# Antibody substitutions against a HicA family protein

The target is a protein of the HicA family toxin-antitoxin system.

Target sequence: MPMTPKEMVRLLKKNGFIYIKSNNGSHQKYHHPGRNITLSVPMHAKELKKGIERQLLKEAGLKPSQNGGKS

Starting antibody Fv, numbered sequentially along each chain: VH: QVQLVQSGAEMKKPGSSVKVSCKASGGTSISTSIDWVRQAPGQGLEWMGGIDPESGTTKYAEKFQGRLTITADRATNTAYMELSSLRFEDTAIYYCARGYIVRDVFALIAYWGQGTLVTVSS VL: DIVMTQSPLSLPVTPGEPASISCRSNQSLVDEDGDNLLNWYLQRPGQSPQVLIYFVYNRAPGVPDRFSGSGSGTDFTLKISRVEAEDVGVYYCMQALENPLTFGPGTKVDIK

A model of the two together, with the target as the first chain:
């Protein structure tokens, strides 16, 4: 079940990402200072598309619970 | 890696002005503020103000309003602070620092310059 | 202005033992999203300050896991699980909720 944009944001914040200023009302930017990674989370959908969710998790270095069994 | 390099130490008389430069180098993927924080001898840290170099927006602590001007030159990646009408109590190390802008507040001061000693004496 | 206090102001330590530093604000540091906007900095002797922990819990790059932060609202704590010689210096908390950004008075950690 894909997570909502708000659930993704909560997960990113728990993992050290901070919200940074954005000119785009439909997307929010989240940055991890330690890893120097910036992600753009689409906020306009009720649920994230499955591919977008997977890509965000991969770029954030977070394992999806069902897809993250690889060593 | 982000580096901030400041101009050298200054000796000033009361009533004069000082201008300190802060050159940023190294990559960052996002726009950040340049903030100024000072530390009087044997004392703690005091935030003075900051600038978003991209928009030119500045913010100042009220105690420095009217005496402090912060500017930035995007072409050279250099920020400046100028403090006028210097007093003996302005003797301090002046740091520039790079911060992340959160909700219009310069909120996460992360990378600091080496500091610039400004001594005000007659 | 938000007033920040710290206790103790001086903390003599023995290497290998834990240390704990308290920081308090005179008003809540919780923003409208529920995040606590409190950072910790270390200034080693003769050096510029460096960020240790941002937004209460998050260690900055290169900061060892012996450093941890906790707290919410107006009360915050920095802990060092096993103090090492390079941990000496002055620790400052800073509120990041509103301008002017304000620091606590500092806690000087020194070897006994």
């Amino acid at each position: 079940m894909p997570m909502t944009p708000k659930e993704m944001v909560r997960l990113l914040k728990k993992n050290g990402f901070i919200y940074i200023k954005s000119n785009n009302g439909s997307h929010q930017k989240y940055h991890h200072p330690g890893r120097n990674i910036t992600l753009s989370v689409p906020m306009h959908a009720k649920e994230l598309k499955k591919g977008i969710e997977r890509q965000l998790l991969k770029e954030a270095g977070l394992k999806p619970s069902q897809n993250g069994g690889k060593s | 890696q982000v580096q901030l390099v400041q101009s050298g130490a200054e000796m000033k008389k009361p009533g004069s002005s000082v201008k300190v430069s802060c050159k940023a180098s190294g990559g960052t993927s996002i726009s950040t503020s340049i903030d100024w924080v000072r530390q009087a001898p044997g004392q703690g840290l005091e935030w003075m103000g900051g600038i978003d170099p991209e928009s030119g927006t500045t913010k100042y602590a009220e105690k420095f309003q009217g005496r402090l001007t912060i500017t930035a030159d995007r072409a050279t990646n250099t920020a400046y602070m100028e403090l006028s009408s210097l007093r003996f109590e302005d003797t301090a190390i002046y740091y520039c620092a790079r911060g992340y802008i959160v909700r219009d507040v310069f909120a996460l001061i992360a990378y600091w310059g080496q500091g610039t000693l400004v001594t005000v004496s007659s | 202005d938000i007033v920040m206090t710290q206790s103790p102001l001086s903390l003599p330590v023995t290497p290998g033992e834990p240390a704990s530093i308290s920081c308090r604000s005179n008003q809540s540091l919780v923003d409208e999203d529920g995040d606590n906007l409190l950072n910790w900095y270390l200034q080693r002797p003769g050096q510029s300050p460096q960020v240790l922990i941002y937004f209460v819990y998050n260690r900055a790059p290169g900061v060892p896991d012996r450093f941890s932060g906790s707290g919410s609202g107006t009360d915050f704590t920095l802990k060092i699980s096993r103090v090492e010689a390079e941990d000496v210096g002055v620790y400052y908390c800073m509120q990041a909720l509103e301008n002017p950004l304000t620091f606590g008075p500092g806690t000087k950690v020194d070897i006994k």

All structures and binding effects here are computed predictions rather than measurements.

## Heavy-chain I30H, D52E and Y100L

Do these substitutions loosen the predicted hold of the starting design, our first incumbent?

Result: Yes, the predicted hold is reduced, and the mutant is dropped. In the incumbent, heavy-chain I30 rests against target I20, H31 and T38, while heavy-chain D52 grazes target K21. Heavy-chain Y100 lies against target I18, H31 and P33 and hydrogen-bonds to H31, which leucine's side chain cannot do. The mutant has no reliable placement on the target, and no single substitution can be blamed.

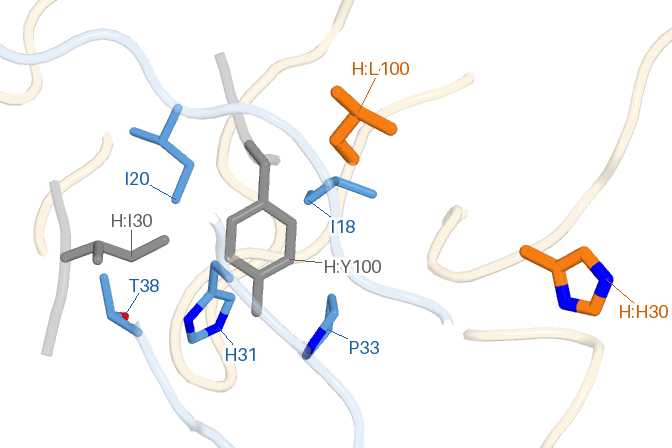
Heavy-chain Y100L and I30H, with old side chains in gray, new ones in orange, and target I18, I20, H31, P33 and T38 in blue. Dashes in these pictures mark polar contacts in a single prediction; the text follows the consensus of the predictions, so the two can differ.

## Heavy-chain I30L

Is predicted binding lost with I30L alone?

Result: Yes, predicted binding declines, so the incumbent stays. Isoleucine at this CDR-H1 position meets target I20, H31 and T38, whereas the leucine mutant cannot be placed with confidence. Both residues are hydrophobic and equal in size, which suggests that the position of the branch matters.

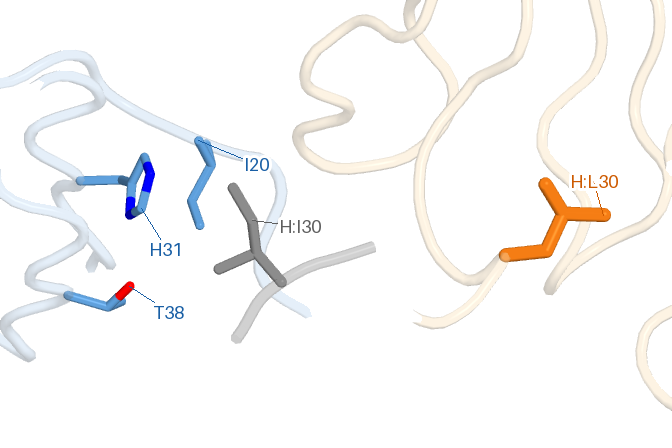
Heavy-chain I30L, laid onto the earlier design's pose, with target I20, H31 and T38.

## Heavy-chain Y100I with light-chain Y54E and F55L

Should this combination be avoided?

Result: Yes, modelled binding drops, and the incumbent stands. Heavy-chain Y100 and light-chain Y54 and F55 all lean on target I18, and the tyrosines hydrogen-bond to target H31 and the G16 backbone, respectively. Removing these rings plausibly strips the cover from a largely nonpolar patch. The mutant's pose is uncertain, and the effects cannot be separated.

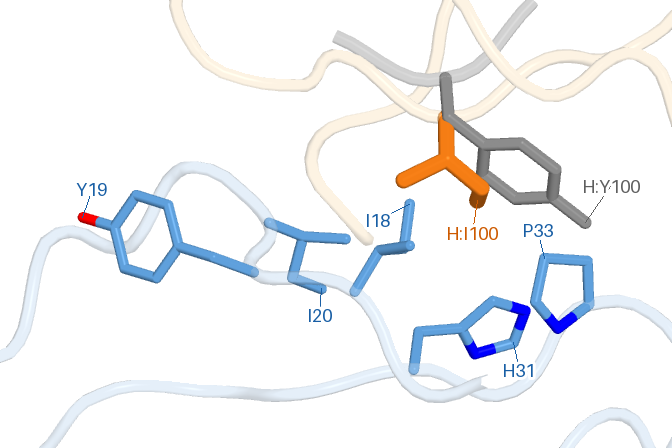
Heavy-chain Y100I with target I18, Y19, I20, H31 and P33.

## Light-chain Y54N

Does Y54N reduce how well the antibody is expected to hold the target?

Result: Yes, the expected hold weakens, and Y54 stays. This framework tyrosine covers target G16, I18 and P33 and hydrogen-bonds to the G16 backbone. Asparagine can also form hydrogen bonds, but probably lacks the reach and broad face needed here. No dependable pose emerges for it.

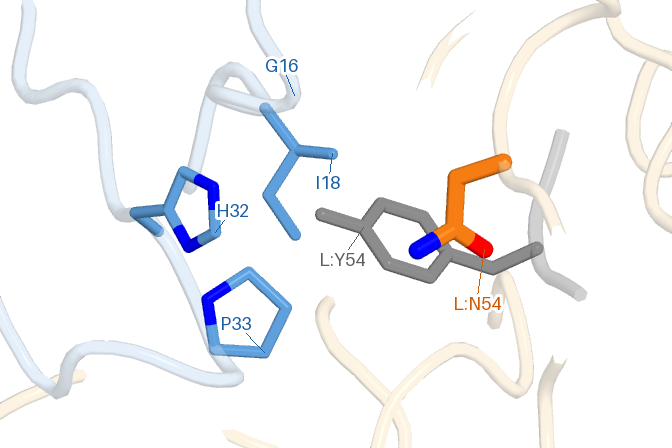
Light-chain Y54N with target G16, I18, H32 and P33.

## Heavy-chain D52S

Is computed binding lost with D52S?

Result: Yes, computed binding declines, and the incumbent is kept. D52, in CDR-H2, only brushes target K21, yet the serine mutant has no trustworthy pose. Aspartate may attract the lysine or support its own loop, but so faint a contact does not settle the reason.

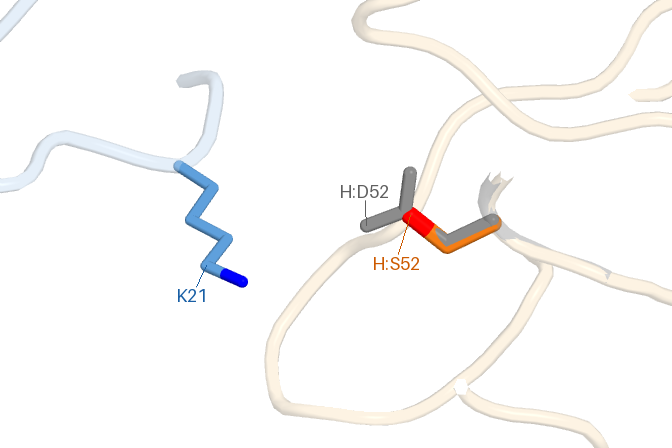
Heavy-chain D52S, laid onto the earlier design's pose, with target K21.

## Heavy-chain V102I

Should V102I be avoided?

Result: Not necessarily; it is predicted to be about neutral, and the incumbent keeps V102. Valine at this CDR-H3 position skims target Y19, and isoleucine skims both I18 and Y19. The extra carbon seems to fit without adding useful packing.

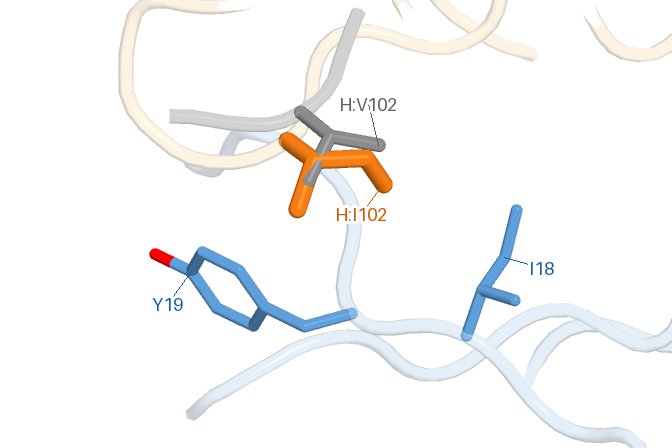
Heavy-chain V102I with target I18 and Y19.

## Heavy-chain D52L, L108Y and Y111D

Do these substitutions weaken the modelled grip?

Result: Yes, the modelled grip is weaker, and none is kept. All sit at the fringe: heavy-chain D52 near target K21, L108 near target I18 and P33, and Y111 near target P33. The mutant cannot be positioned reliably. Changes in bulk and charge may disturb the loops, but these light contacts identify no culprit.

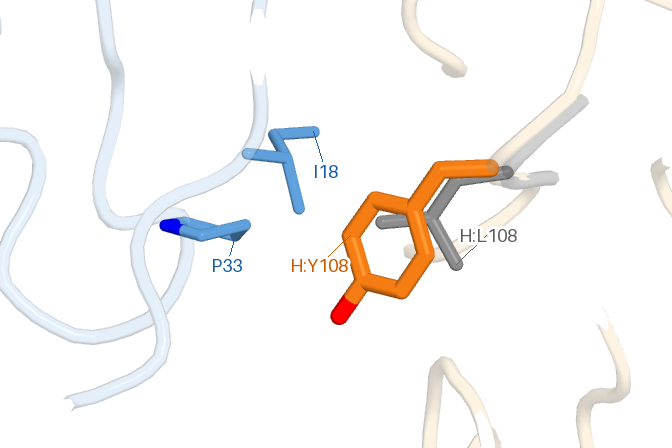
Heavy-chain L108Y with target I18 and P33.

## Light-chain N58H

Is predicted binding lost with N58H?

Result: No, predicted binding improves, and this mutant becomes the incumbent. Asparagine at this CDR-L2 position only grazes target K13 and G16. Histidine settles against target K14 and G16 and hydrogen-bonds to the K13 backbone. Its polar ring appears well suited to the end of a target helix, where backbone carbonyls are often available.

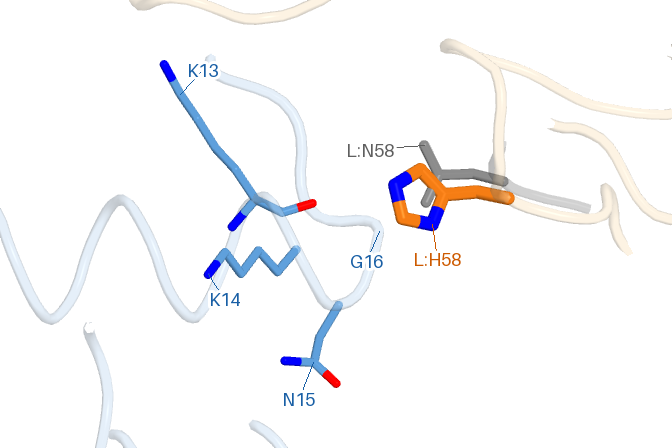
Light-chain N58H with target K13, K14, N15 and G16.

## Heavy-chain R103V with light-chain H58N and P61Y

Should this set be avoided?

Result: Yes, computed binding drops sharply, and the incumbent remains. Heavy-chain R103V removes a positive charge near target K13, but also the long side chain resting on target Y19. Light-chain H58N undoes the previous gain, while P61Y puts a large ring where proline meets target G34. No credible pose results. The reversal probably contributes, though its share is unknown.

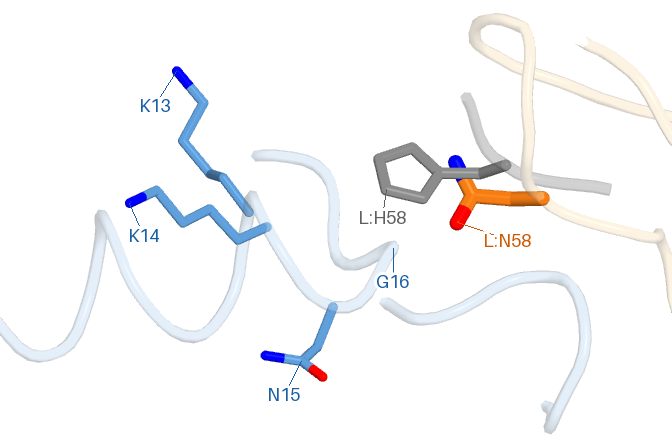
Light-chain H58N with target K13, K14, N15 and G16.

## Heavy-chain I30D and R103I with light-chain F55G

Do these substitutions reduce the predicted hold?

Result: Yes, the predicted hold is greatly reduced, and the mutant is set aside. Heavy-chain I30D puts a charge where isoleucine meets target I20 and H31, and light-chain F55G removes the ring touching target I18. Heavy-chain R103I replaces the residue lying against target Y19. The pose is unresolved, but lost packing may outweigh any relief of repulsion between heavy-chain R103 and target K13.

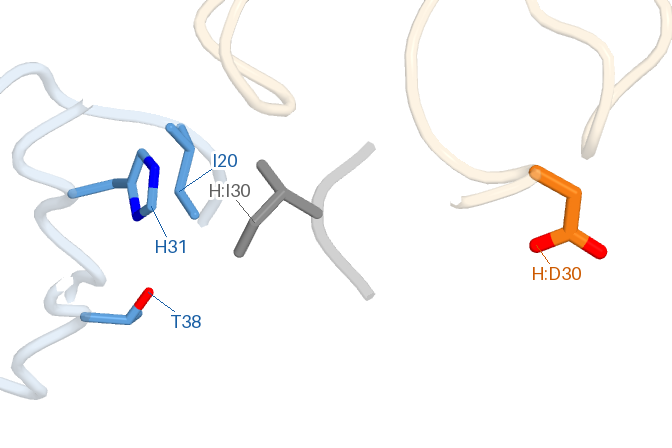
Heavy-chain I30D, laid onto the earlier design's pose, with target I20, H31 and T38.

## Light-chain P61L

Is modelled binding lost with P61L?

Result: No, modelled binding is roughly preserved, and the incumbent retains P61. Proline and leucine both sit against target G34. A modest nonpolar side chain seems sufficient at this CDR-L2 position.

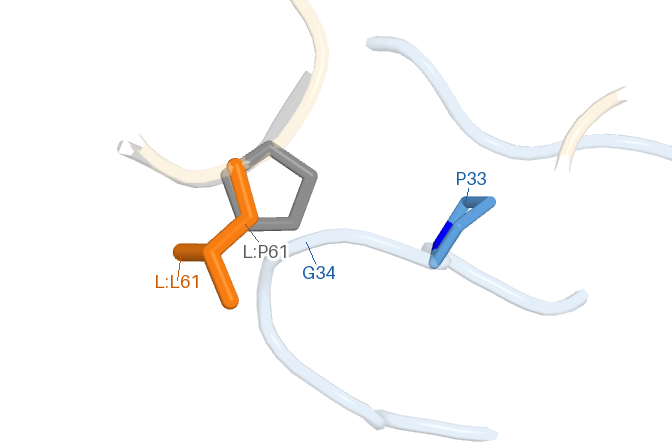
Light-chain P61L with target P33 and G34.

## Light-chain R59Q

Should R59Q be avoided?

Result: No, it boosts predicted binding and joins the incumbent. Neither arginine nor glutamine at this CDR-L2 position makes lasting contact with the target. Elsewhere, heavy-chain V102 gains packing against target I18, while heavy-chain I30 loses it against target H31. Shedding a positive charge may help beside a lysine-rich surface, but the contacts offer no direct explanation.

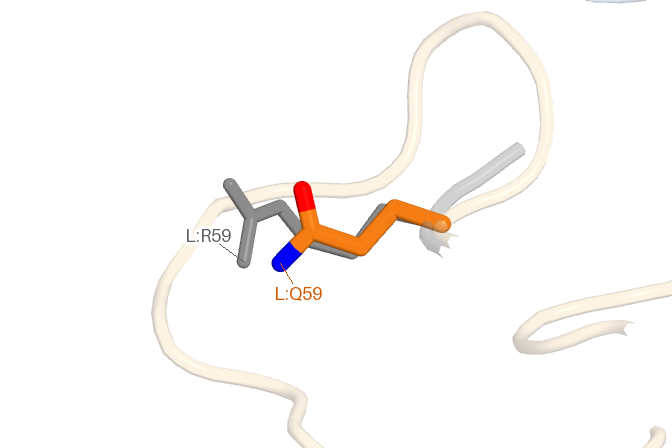
Light-chain R59Q, with no target residue near enough to be drawn.

## Heavy-chain S29F with light-chain D35I and L37R

Do these substitutions loosen the computed hold?

Result: No, the computed hold becomes firmer, and all three enter the incumbent. Light-chain D35I, in CDR-L1, gives up a salt bridge to target K13 but lies against both K13 and K14, plausibly using their nonpolar stems. Heavy-chain position 29 and light-chain position 37 make no consistent target contact before or after.

The interface also shifts. Heavy-chain S31 now meets target I20 and hydrogen-bonds to the K21 backbone, and light-chain D33 gains packing against target K13. Heavy-chain I30, R103 and I109 lose packing against target I20, Y19 and I18, respectively. The credit belongs to the set as a whole.

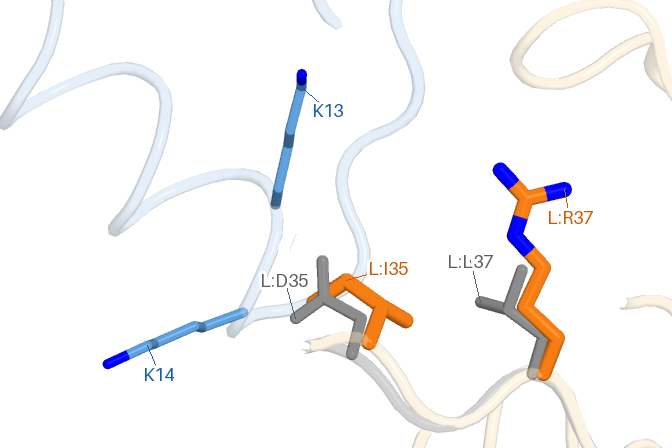
Light-chain D35I and L37R, with the old binder laid onto the new pose, beside target K13 and K14.

## Light-chain H58D

Is predicted binding lost with H58D?

Result: Yes, predicted binding declines steeply, so H58 stays. In the incumbent, histidine hydrogen-bonds to the backbone of target K14 and G16 and rests against N15 and G16. The aspartate mutant has no convincing pose. Like asparagine, it lacks the ring, and its negative charge probably suits backbone carbonyls poorly despite the nearby lysines.

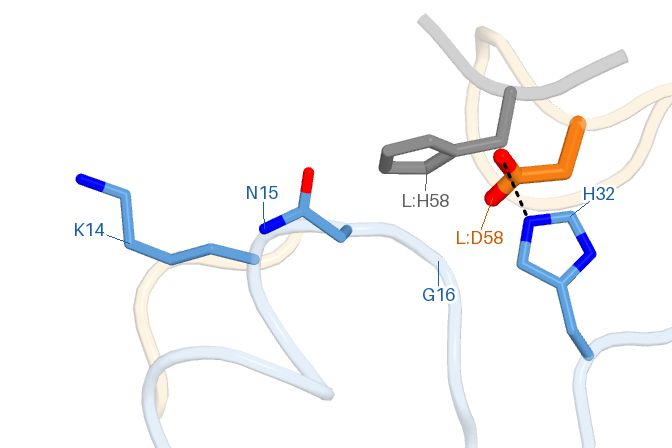
Light-chain H58D with target K14, N15, G16 and H32.

## Heavy-chain S31T

Should S31T be avoided?

Result: Yes, expected binding drops substantially, and S31 is kept. This CDR-H1 serine nestles against target I20 and hydrogen-bonds to the K21 backbone; threonine only brushes I20. Heavy-chain Y100 gains packing against target I20, but light-chain D33 and I35 lose theirs against target K13, and light-chain H58 loses its bond to the target K14 backbone. The added methyl group may prevent a close approach and shift the whole interface.

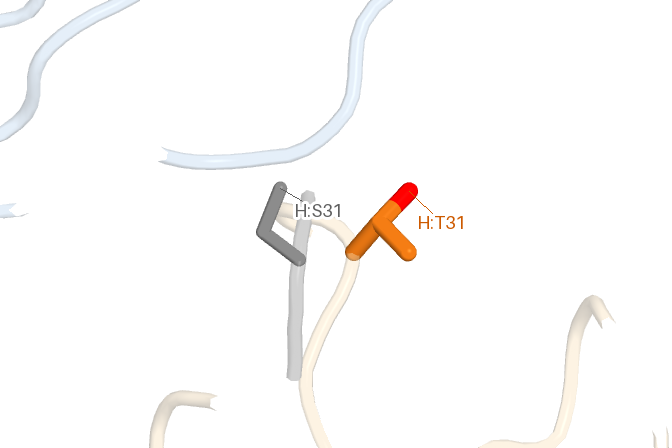
Heavy-chain S31T, with the old binder laid onto the new pose and no target residue near enough to be drawn.

## Light-chain D33W

Does D33W weaken the modelled hold?

Result: Yes, the modelled hold is much weaker, and the incumbent stands. Aspartate in CDR-L1 lies against target K13 and forms a salt bridge with it. Tryptophan loses that bridge but spreads over target K6, V9, R10 and K13, with its backbone hydrogen-bonding to R10. Light-chain Y54 also gains packing against target I18.

However, heavy-chain S31 loses its contacts with target I20 and K21, and heavy-chain Y100 loses its packing against target I18. The broader local contact apparently cannot repay these losses.

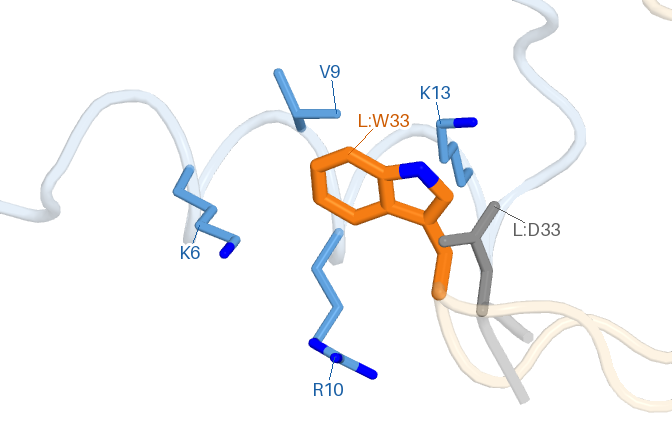
Light-chain D33W with target K6, V9, R10 and K13.

## Light-chain D33G, Q59V and A60I

Is computed binding lost with these substitutions?

Result: Yes, computed binding falls markedly, and the mutant is dropped. Light-chain G33 merely skims target K13, with no salt bridge. Light-chain Q59 and A60 lightly touch target G34, and Q59 also H32; their replacements make no stable contact. Light-chain H58 loses its bonds to the target backbone, and light-chain P61 its packing against target P33.

New packing by heavy-chain I30 and R103 and light-chain F55, against target I20, Y19 and I18 respectively, evidently does not compensate. The lost salt bridge echoes D33W, but is not isolated here.

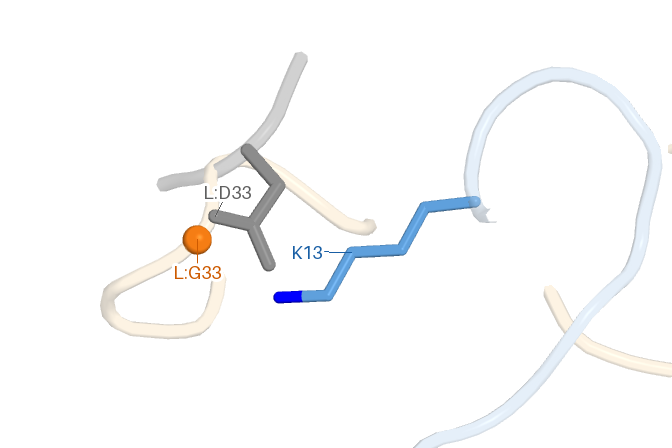
Light-chain D33G with target K13.

## The final design

The best design carries heavy-chain S29F and light-chain D35I, L37R, N58H and R59Q. It is predicted to bind far better than the start, with moderate confidence in its modelled interface.

Final sequence: VH: QVQLVQSGAEMKKPGSSVKVSCKASGGTFISTSIDWVRQAPGQGLEWMGGIDPESGTTKYAEKFQGRLTITADRATNTAYMELSSLRFEDTAIYYCARGYIVRDVFALIAYWGQGTLVTVSS VL: DIVMTQSPLSLPVTPGEPASISCRSNQSLVDEDGINRLNWYLQRPGQSPQVLIYFVYHQAPGVPDRFSGSGSGTDFTLKISRVEAEDVGVYYCMQALENPLTFGPGTKVDIK

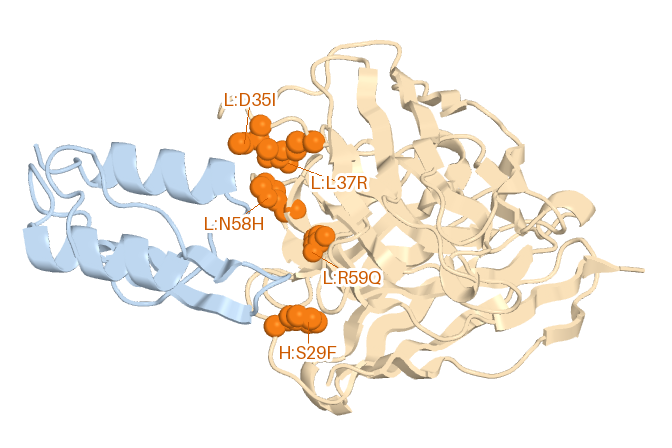
The whole final complex, with the target in pale blue, the binder in pale orange and side chains that differ from the start as orange spheres.

## What this target wants

The predictions favor tyrosines over the target's central patch. Heavy-chain Y100 covers target I18, H31 and P33 and hydrogen-bonds to H31, although it is only replaced in combinations. Light-chain Y54 covers target G16 and P33 and hydrogen-bonds to H32 and the G16 backbone.

At the target's helix end, they favor light-chain H58 for backbone hydrogen bonds and light-chain D33 for a salt bridge to target K13. Nonpolar light-chain I35 fits alongside target K13 and K14, though its benefit is not isolated.

Near target I20 and K21, they favor small, polar heavy-chain S31, with heavy-chain I30 and D52 retained and heavy-chain E54 forming a salt bridge to K21. Glutamine is preferred to arginine at light-chain position 59, while heavy-chain 102 and light-chain 61 tolerate modest nonpolar changes.

The predictions argue against shrinking light-chain Y54, putting aspartate at light-chain 58, adding bulk at heavy-chain 31, or trading the light-chain D33 salt bridge for a larger contact surface.